Engineer: The target is ribosomal protein L7AE from Eubacteriaceae: MLDELKAGIVVVGTRQTVKTVKANEARLVYLAKDADGHITDEVESACKNNNVEIIYVDSMEDLGQACGIERKTAAAALLKE

The starting nanobody, numbered sequentially along its chain, is: EVQLVESGGGLVQTGDSLRLSCAASGSKLSVQDVAWFRQAPGKQRELVARVMEDGGTFYADFAKVRFTISRDTAKQTVYLQMSSLRPEDTAVYYCAVSSNVRGYWGQGTQVTVSS

The two are predicted to dock like this:
Amino acid sequence: MLDELKAGIVVVGTRQTVKTVKANEARLVYLAKDADGHITDEVESACKNNNVEIIYVDSMEDLGQACGIERKTAAAALLKE
Amino acid sequence: EVQLVESGGGLVQTGDSLRLSCAASGSKLSVQDVAWFRQAPGKQRELVARVMEDGGTFYADFAKVRFTISRDTAKQTVYLQMSSLRPEDTAVYYCAVSSNVRGYWGQGTQVTVSS
């Protein structure tokens, strides 16, 4: 599941994830299960409206590490190639 | 539109150092996250290091001690300094950026480390 995230270009953060989804440039979205409900709702709504698949990751710490960054991350998008 | 050109690869021996460069044409890199990836024959492409817009860095476990990523804002260039090279570092090295929600890859530069 996360091996594609580690092999491609990723935008990190809720704002950048939503922007990428709305621009139709997201192949997949990753969303941390422990993210704030407001963040979760915003990301899920954008993905549903744009037919983008969401992959849930157990924690923001796990998602940050998978993205190759040293901070907690609520959402990220894998870019289309 | 962004085009990326990697350079600095070559054939070296175990223990050598190389410095890879990633330069953009058509756009500046100063405000974006930049990453180096590598792909050895028959293997999946893997992240090597990332330098973020705010200057923060991240390294894959295999790179933490031996490699350093850096940015020269004035030259709009990102570097990957590789030290103590080993045969398992043999791969095509790519730089990649995202700009305005689009991803861009360079063509890659070959690094070959002989024993």
């Amino acid at each position: 599941m996360l091996d594609e995230l580690k092999a491609g270009i990723v935008v990190v953060g809720t704002r950048q994830t939503v922007k990428t989804v709305k621009a139709n440039e997201a192949r997949l979205v990753y969303l941390a299960k422990d993210a704030d409900g407001h963040i979760t709702d915003e990301v899920e709504s954008a993905c549903k409206n744009n037919n983008v698949e969401i992959i849930y990751v157990d924690s923001m710490e796990d998602l940050g590490q998978a993205c190759g960054i040293e901070r907690k991350t609520a959402a990220a998008a894998l870019l289309k190639e | 539109e962004v085009q990326l050109v990697e350079s600095g690869g070559g054939l070296v021996q175990t223990g050598d150092s190389l410095r890879l460069s990633c330069a953009a044409s058509g756009s500046k890199l100063s405000v974006q996250d930049v990453a180096w990836f590598r792909q050895a024959p028959g293997k999946q492409r893997e992240l090597v290091a990332r330098v973020m817009e705010d200057g923060g860095t991240f390294y894959a476990d295999f790179a933490k001690v031996r490699f350093t990523i850096s940015r020269d804002t004035a030259k709009q260039t990102v570097y990957l300094q590789m030290s103590s090279l080993r045969p398992e570092d043999t791969a095509v090295y790519y730089c990649a950026v995202s700009s305005n929600v689009r991803g861009y890859w360079g063509q890659g530069t070959q690094v070959t480390v002989s024993s």

Analyst: Every structure and outcome here is a computed prediction, with no lab measurement behind it.

Engineer: The first step is Arg102Gly+Tyr104Leu in the binder's CDR3. Arg102 forms a salt bridge with target Glu25, and Tyr104 grazes target Ile9. How does that affect the favourability of binding?

Analyst: It is predicted to go down, so the starting design stays. Gly102 loses the bridge, and neighbouring Val101 loses its packing against target Lys19 and Thr20. Removing the charge pair probably loosens the loop, though Leu104 may contribute.

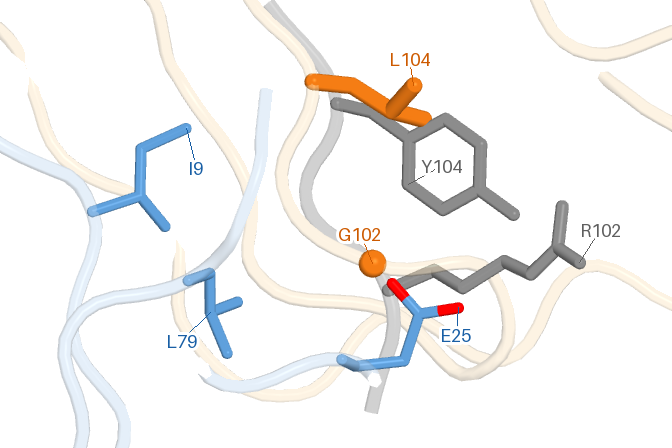
Arg102Gly+Tyr104Leu near target Ile9, Glu25 and Leu79, with old side chains gray, new ones orange and target residues blue. Each close-up shows one of several predicted models, with close polar atoms joined by dashes; the text follows the consensus of the predictions, so the two can differ.

Engineer: In CDR2, Met52 rests against target Ile69, and Phe58 covers target Gly68, Ile69 and Glu70. Does Met52Glu+Phe58His strengthen the hold?

Analyst: No, predicted binding gets far weaker, with no reliable placement on the target. Two hydrophobic contacts turn polar at once, and this step cannot separate their effects.

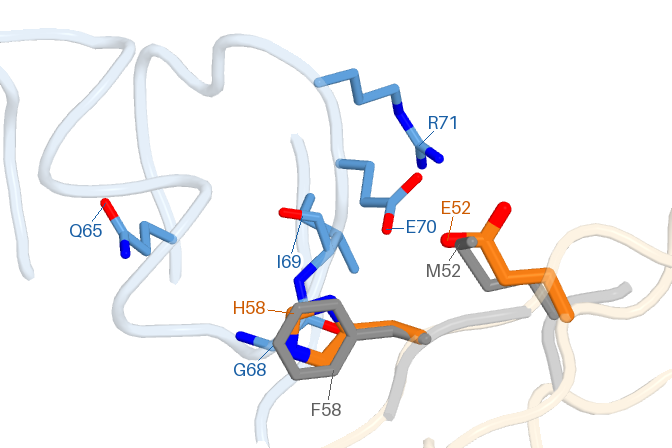
Met52Glu+Phe58His, overlaid on the earlier pose, near target Gly68 to Arg71.

Engineer: CDR2's Arg50 hydrogen-bonds to the backbone of target Cys67, and CDR3's Ala96 sits against target Ile9. Does Arg50Leu+Ala96Leu at least match the best design so far?

Analyst: No, it is predicted to fall far short, and its position is uncertain. Leucine cannot supply arginine's hydrogen bond, and it may be too bulky at 96.

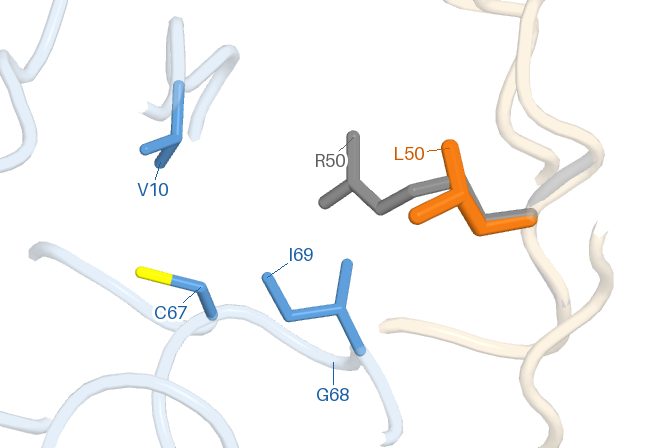
Arg50Leu, overlaid on the earlier pose, near target Val10, Cys67 and Ile69.

Engineer: Back to Met52 and Phe58, both against target Ile69. Does Met52Glu+Phe58Trp outperform the best design so far?

Analyst: Yes, it is predicted to, and both mutations carry forward. Glu52 still contacts Ile69 and adds a salt bridge to target Arg71. Trp58 covers the same loop as phenylalanine and also reaches target Gln65, while framework Gln44 gains a hydrogen bond to the backbone of target Asp3. Only position 58 differs from the histidine variant, suggesting that this loop favours a broad, hydrophobic ring.

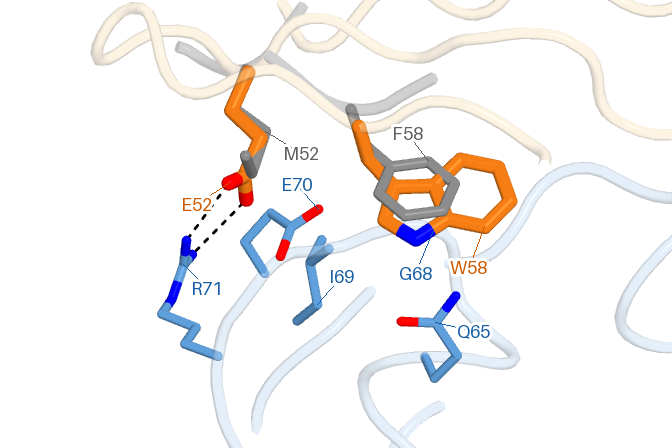
Met52Glu+Phe58Trp near target Gln65, Ile69 and Arg71.

Engineer: In CDR3, Ser98 brushes target Ile9 and Leu79, and Asn100 hydrogen-bonds to target Lys19. Will Ser98Asp+Asn100Thr engage the target more strongly?

Analyst: No, much less strongly in the model, which finds no convincing arrangement. Aspartate beside hydrophobic residues may be costly to strip of water, and threonine might miss Lys19.

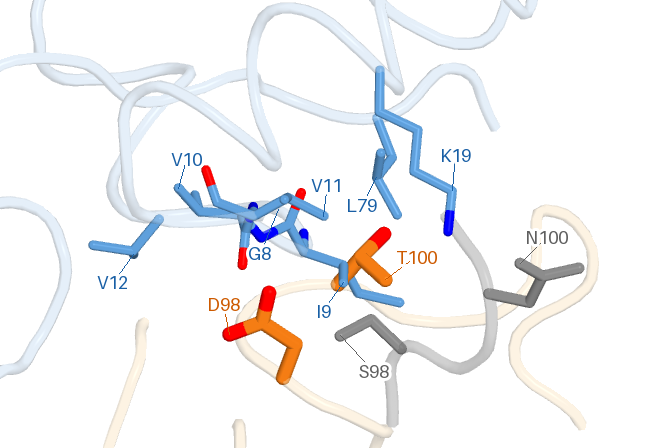
Ser98Asp+Asn100Thr, overlaid on the earlier pose, near target Ile9, Lys19 and Leu79.

Engineer: CDR1's Lys28 has no consistent target contact, while Val101 leans on target Lys19 and Thr20. What is Lys28Asp+Val101Thr likely to do to binding?

Analyst: Likely enhance it, so both are kept. Thr101 retains those contacts and adds target Ala23 and Glu25, and Arg50 gains a hydrogen bond to the backbone of target Val10. Threonine has valine's shape plus a hydroxyl, which may suit this partly polar patch. Asp28 makes no lasting contact, and its share is unknown.

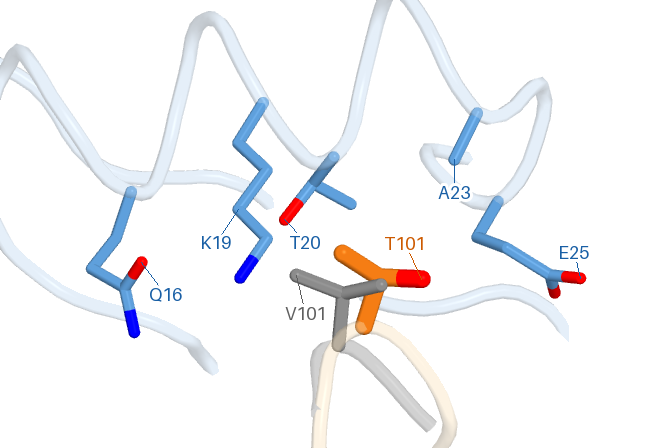
Val101Thr near target Lys19, Thr20, Ala23 and Glu25.

Engineer: Trp58 lies over target Gly68 to Glu70, and Ser98 skims target Ile9, Val11 and Leu79. How does Trp58Met+Ser98Asp affect the favourability of binding?

Analyst: It is predicted to drop sharply, leaving no dependable complex. Methionine lacks the flat ring, and aspartate again faces hydrophobic residues. Either could be responsible.

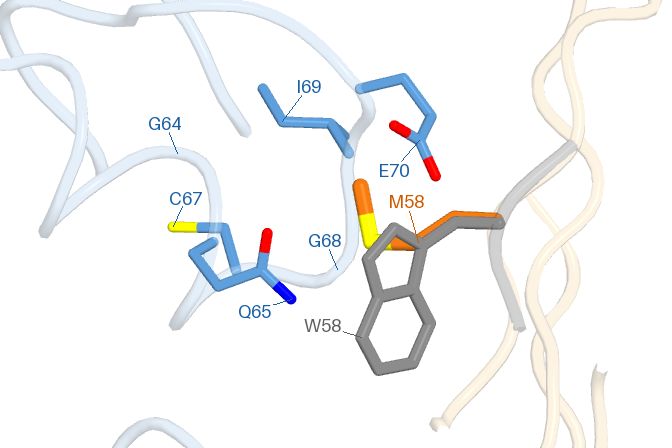
Trp58Met, overlaid on the earlier pose, near target Gly68, Ile69 and Glu70.

Engineer: Arg50 bonds to the backbone of target Val10 and contacts Ile69, while CDR2's Thr57 just reaches target Glu70. Does Arg50Phe+Thr57Val strengthen the hold?

Analyst: No, modelled binding gets much weaker, and the placement is unreliable. Phenylalanine cannot donate a side-chain hydrogen bond, which I suspect matters more than the peripheral change at 57.

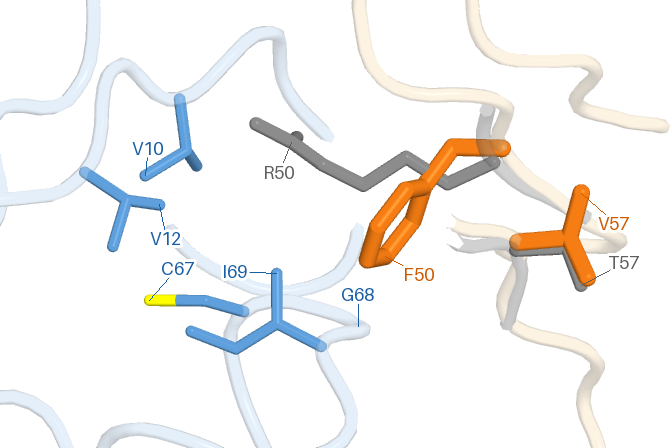
Arg50Phe+Thr57Val, overlaid on the earlier pose, near target Val10, Cys67 and Ile69.

Engineer: Glu52 pairs with target Arg71, and Arg102 with target Glu25. Is Glu52Leu+Arg102Ser at least as good as the best design so far?

Analyst: No, it is predicted to fall well short. Leu52 settles against target Ile69, and Ser102 only grazes Glu25 and Leu79. The binder's Asp54 picks up Arg71 and its Leu47 meets target Lys6, but Gln44 and Arg50 lose their bonds to Asp3 and Val10. The new contacts apparently cannot offset losing both original charge pairs.

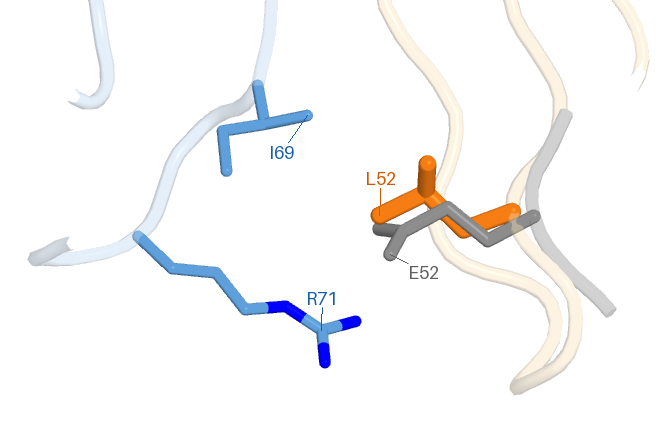
Glu52Leu near target Ile69 and Arg71.

Engineer: Beside Arg102 and its bridge to target Glu25, Gly103 lightly touches target Ile9 and Leu79. Does Arg102Leu+Gly103Val outperform the best design so far?

Analyst: No, it underperforms badly in the prediction, with no trustworthy pose. Leucine cannot pair with Glu25, and valine may crowd the target or restrict the loop's backbone.

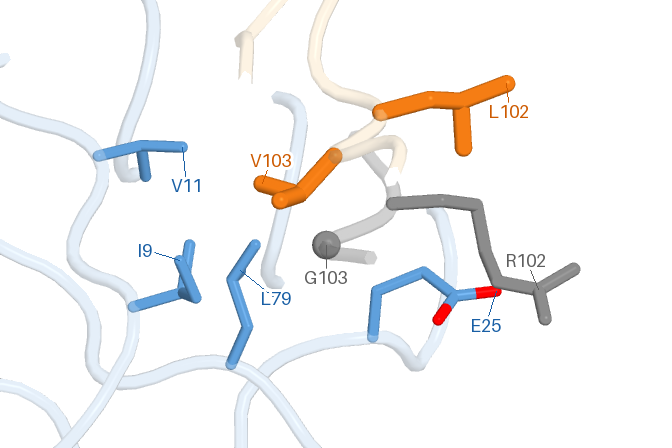
Arg102Leu+Gly103Val near target Ile9, Glu25 and Leu79.

Engineer: Glu52 holds target Arg71, and Thr101 contacts target Lys19, Thr20, Ala23 and Glu25. Will Glu52Phe+Thr101Val engage more strongly?

Analyst: No, it is expected to engage far less strongly. Phe52 lies against target Gly68 and Ile69, and Val101 keeps only Lys19 and Thr20. Again Asp54 takes over Arg71, while the bonds to Asp3 and Val10 disappear. That shift accompanies both replacements of Glu52, suggesting the glutamate helps set the binder's orientation.

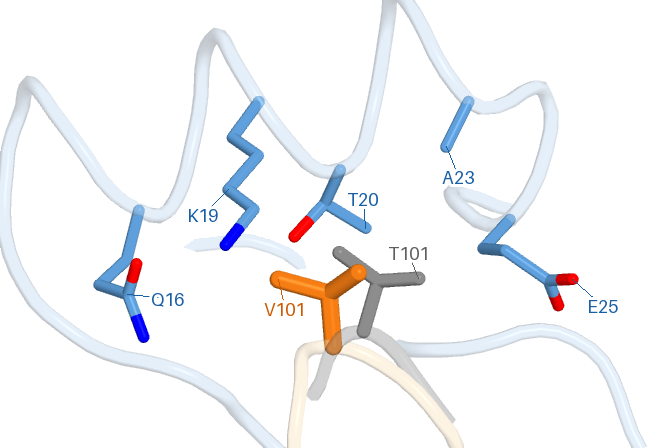
Thr101Val near target Lys19, Thr20, Ala23 and Glu25.

Engineer: Asn100 now only brushes target Lys19, Arg102 pairs with target Glu25, and Tyr104 grazes target Ile9. What is Asn100Phe+Arg102Lys+Tyr104Leu likely to do to binding?

Analyst: Likely diminish it greatly, and the model cannot place this variant with confidence. Lysine keeps the charge but lacks arginine's reach and forked hydrogen bonding. With three mutations, though, the cause stays open.

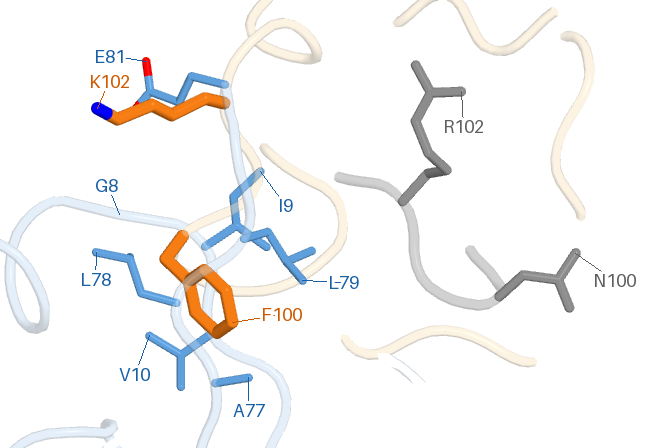
Asn100Phe+Arg102Lys, overlaid on the earlier pose, near target Ile9, Val10 and Leu79.

Engineer: Arg50 contacts target Val10 and Ile69, Arg102 meets Glu25, and Tyr104 skims Ile9. How does Arg50Leu+Arg102Lys+Tyr104Arg affect the favourability of binding?

Analyst: It falls steeply in the prediction, with no settled binding mode. Every variant replacing Arg50 has fared this way, consistent with its backbone bonding mattering, although it never changes alone.

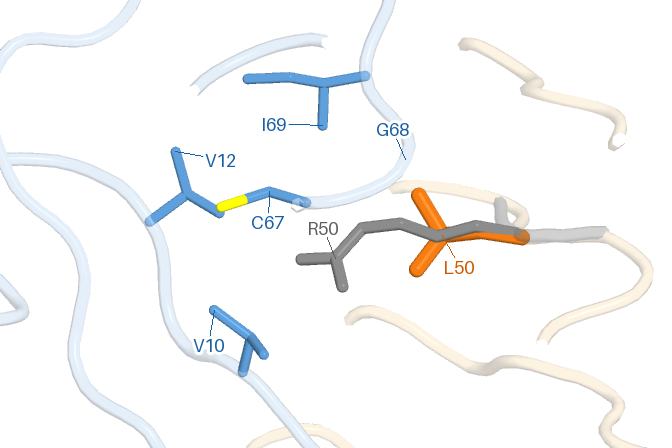
Arg50Leu, overlaid on the earlier pose, near target Val10, Cys67 and Ile69.

Engineer: Ser98 and Tyr104 both brush target Ile9, and Thr101 sits against the patch from target Lys19 to Glu25. Does Ser98Lys+Thr101Ser+Tyr104Leu strengthen the hold?

Analyst: No, predicted binding gets far weaker. Lys98 and Leu104 only graze Ile9, and Ser101 retains just a faint touch on Glu25. Arg102 loses its salt bridge and Arg50 its bond to Val10. Threonine's missing methyl or the long, charged lysine may unseat the loop.

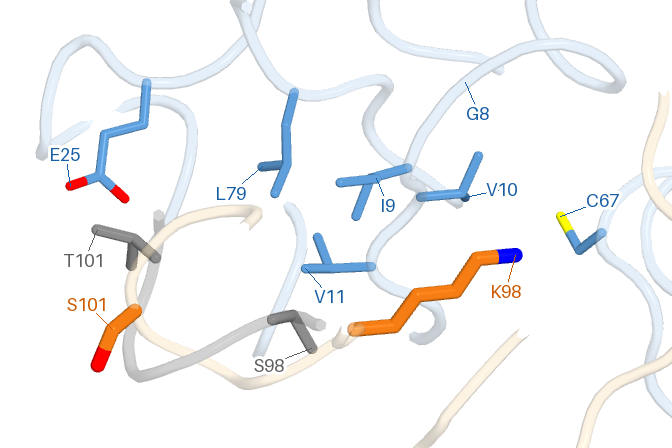
Ser98Lys+Thr101Ser near target Ile9, Val11, Glu25 and Leu79.

Engineer: Thr57 has slight contact with target Glu70, as Asn100 does with target Lys19. Does Thr57Ile+Asn100Gly at least match the best design so far?

Analyst: Yes, it is predicted to surpass it, and both carry forward. Ile57 still just reaches Glu70, and Gly100 brushes target Gln16. These contacts don't explain the gain, though glycine might let CDR3 turn more easily.

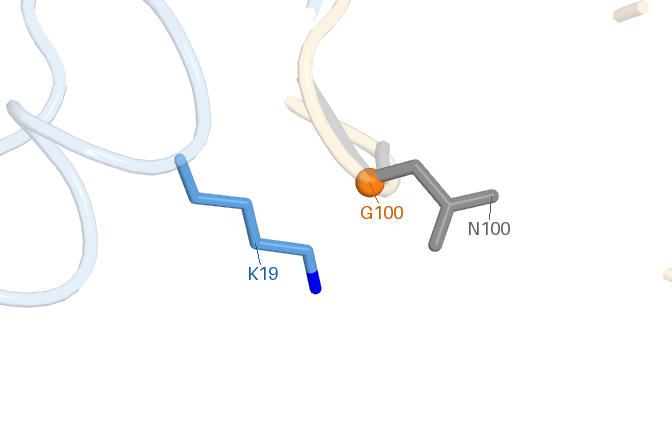
Asn100Gly near target Lys19.

Engineer: CDR1's Val31 and CDR2's Gly56 have no stable target contacts, and Ser98 skims target Ile9. Does Val31Ile+Gly56Ser+Ser98Thr outperform the best design so far?

Analyst: Yes, in the prediction it does, and all three are kept. Thr98 lightly touches target Ile9, Val11 and Leu79, where a small, uncharged side chain with an extra methyl plausibly fits. Ile31 and Ser56 make no consistent contact, and no single mutation can take the credit.

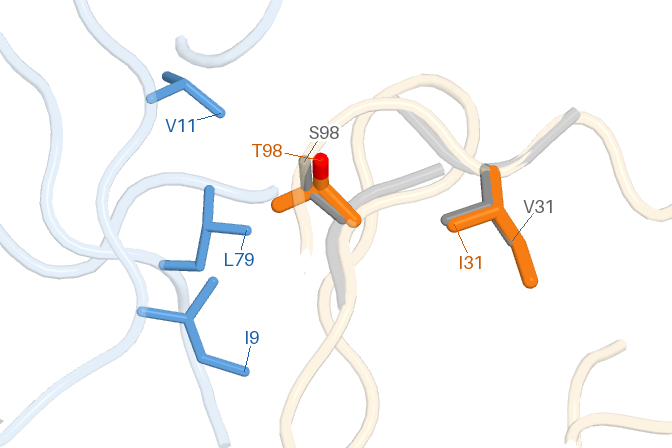
Val31Ile+Ser98Thr, with target Ile9, Val11 and Leu79.

Engineer: Which design is best overall?

Analyst: That last one, which has a confidently modelled interface and is predicted to bind far better than the start: EVQLVESGGGLVQTGDSLRLSCAASGSDLSIQDVAWFRQAPGKQRELVARVEEDGSIWYADFAKVRFTISRDTAKQTVYLQMSSLRPEDTAVYYCAVTSGTRGYWGQGTQVTVSS

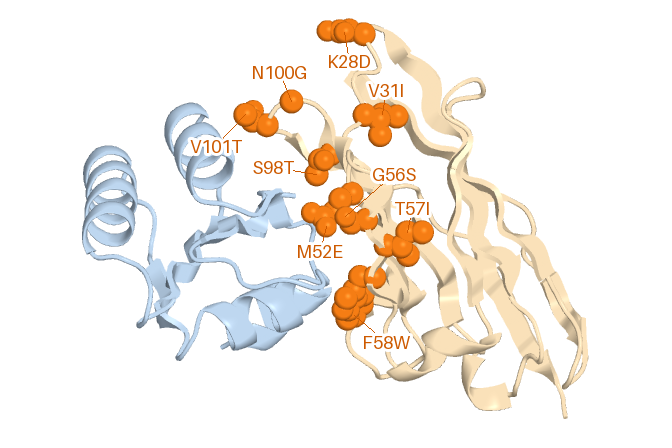
The final complex, with the target pale blue, the binder pale orange and side chains that differ from the start as orange spheres.

Engineer: What does this target want from a binder?

Analyst: The predictions favour hydrophobic cover of target Ala7, Gly8 and Ile9, supplied by the binder's Phe37, Ala96 and Trp105. Framework Gln44 and Arg45 bond to the backbone of target Asp3 and Ala7, and Arg45 pairs with target Glu81. Of those five binder residues, only Ala96 is ever varied.

In CDR2, they favour arginine at 50 for the backbone of target Val10 and Cys67, glutamate at 52 for target Arg71, and a large aromatic at 58 over target Gly68 to Glu70. In CDR3, they favour a small, uncharged residue at 98, threonine at 101 against target Lys19, Thr20 and Ala23, and arginine at 102 for target Glu25.

They argue against charge at 98, histidine or methionine at 58, and replacing Arg50, Glu52 or Arg102, even with lysine at 102. Because the mutations come in groups, most of these preferences remain inferences.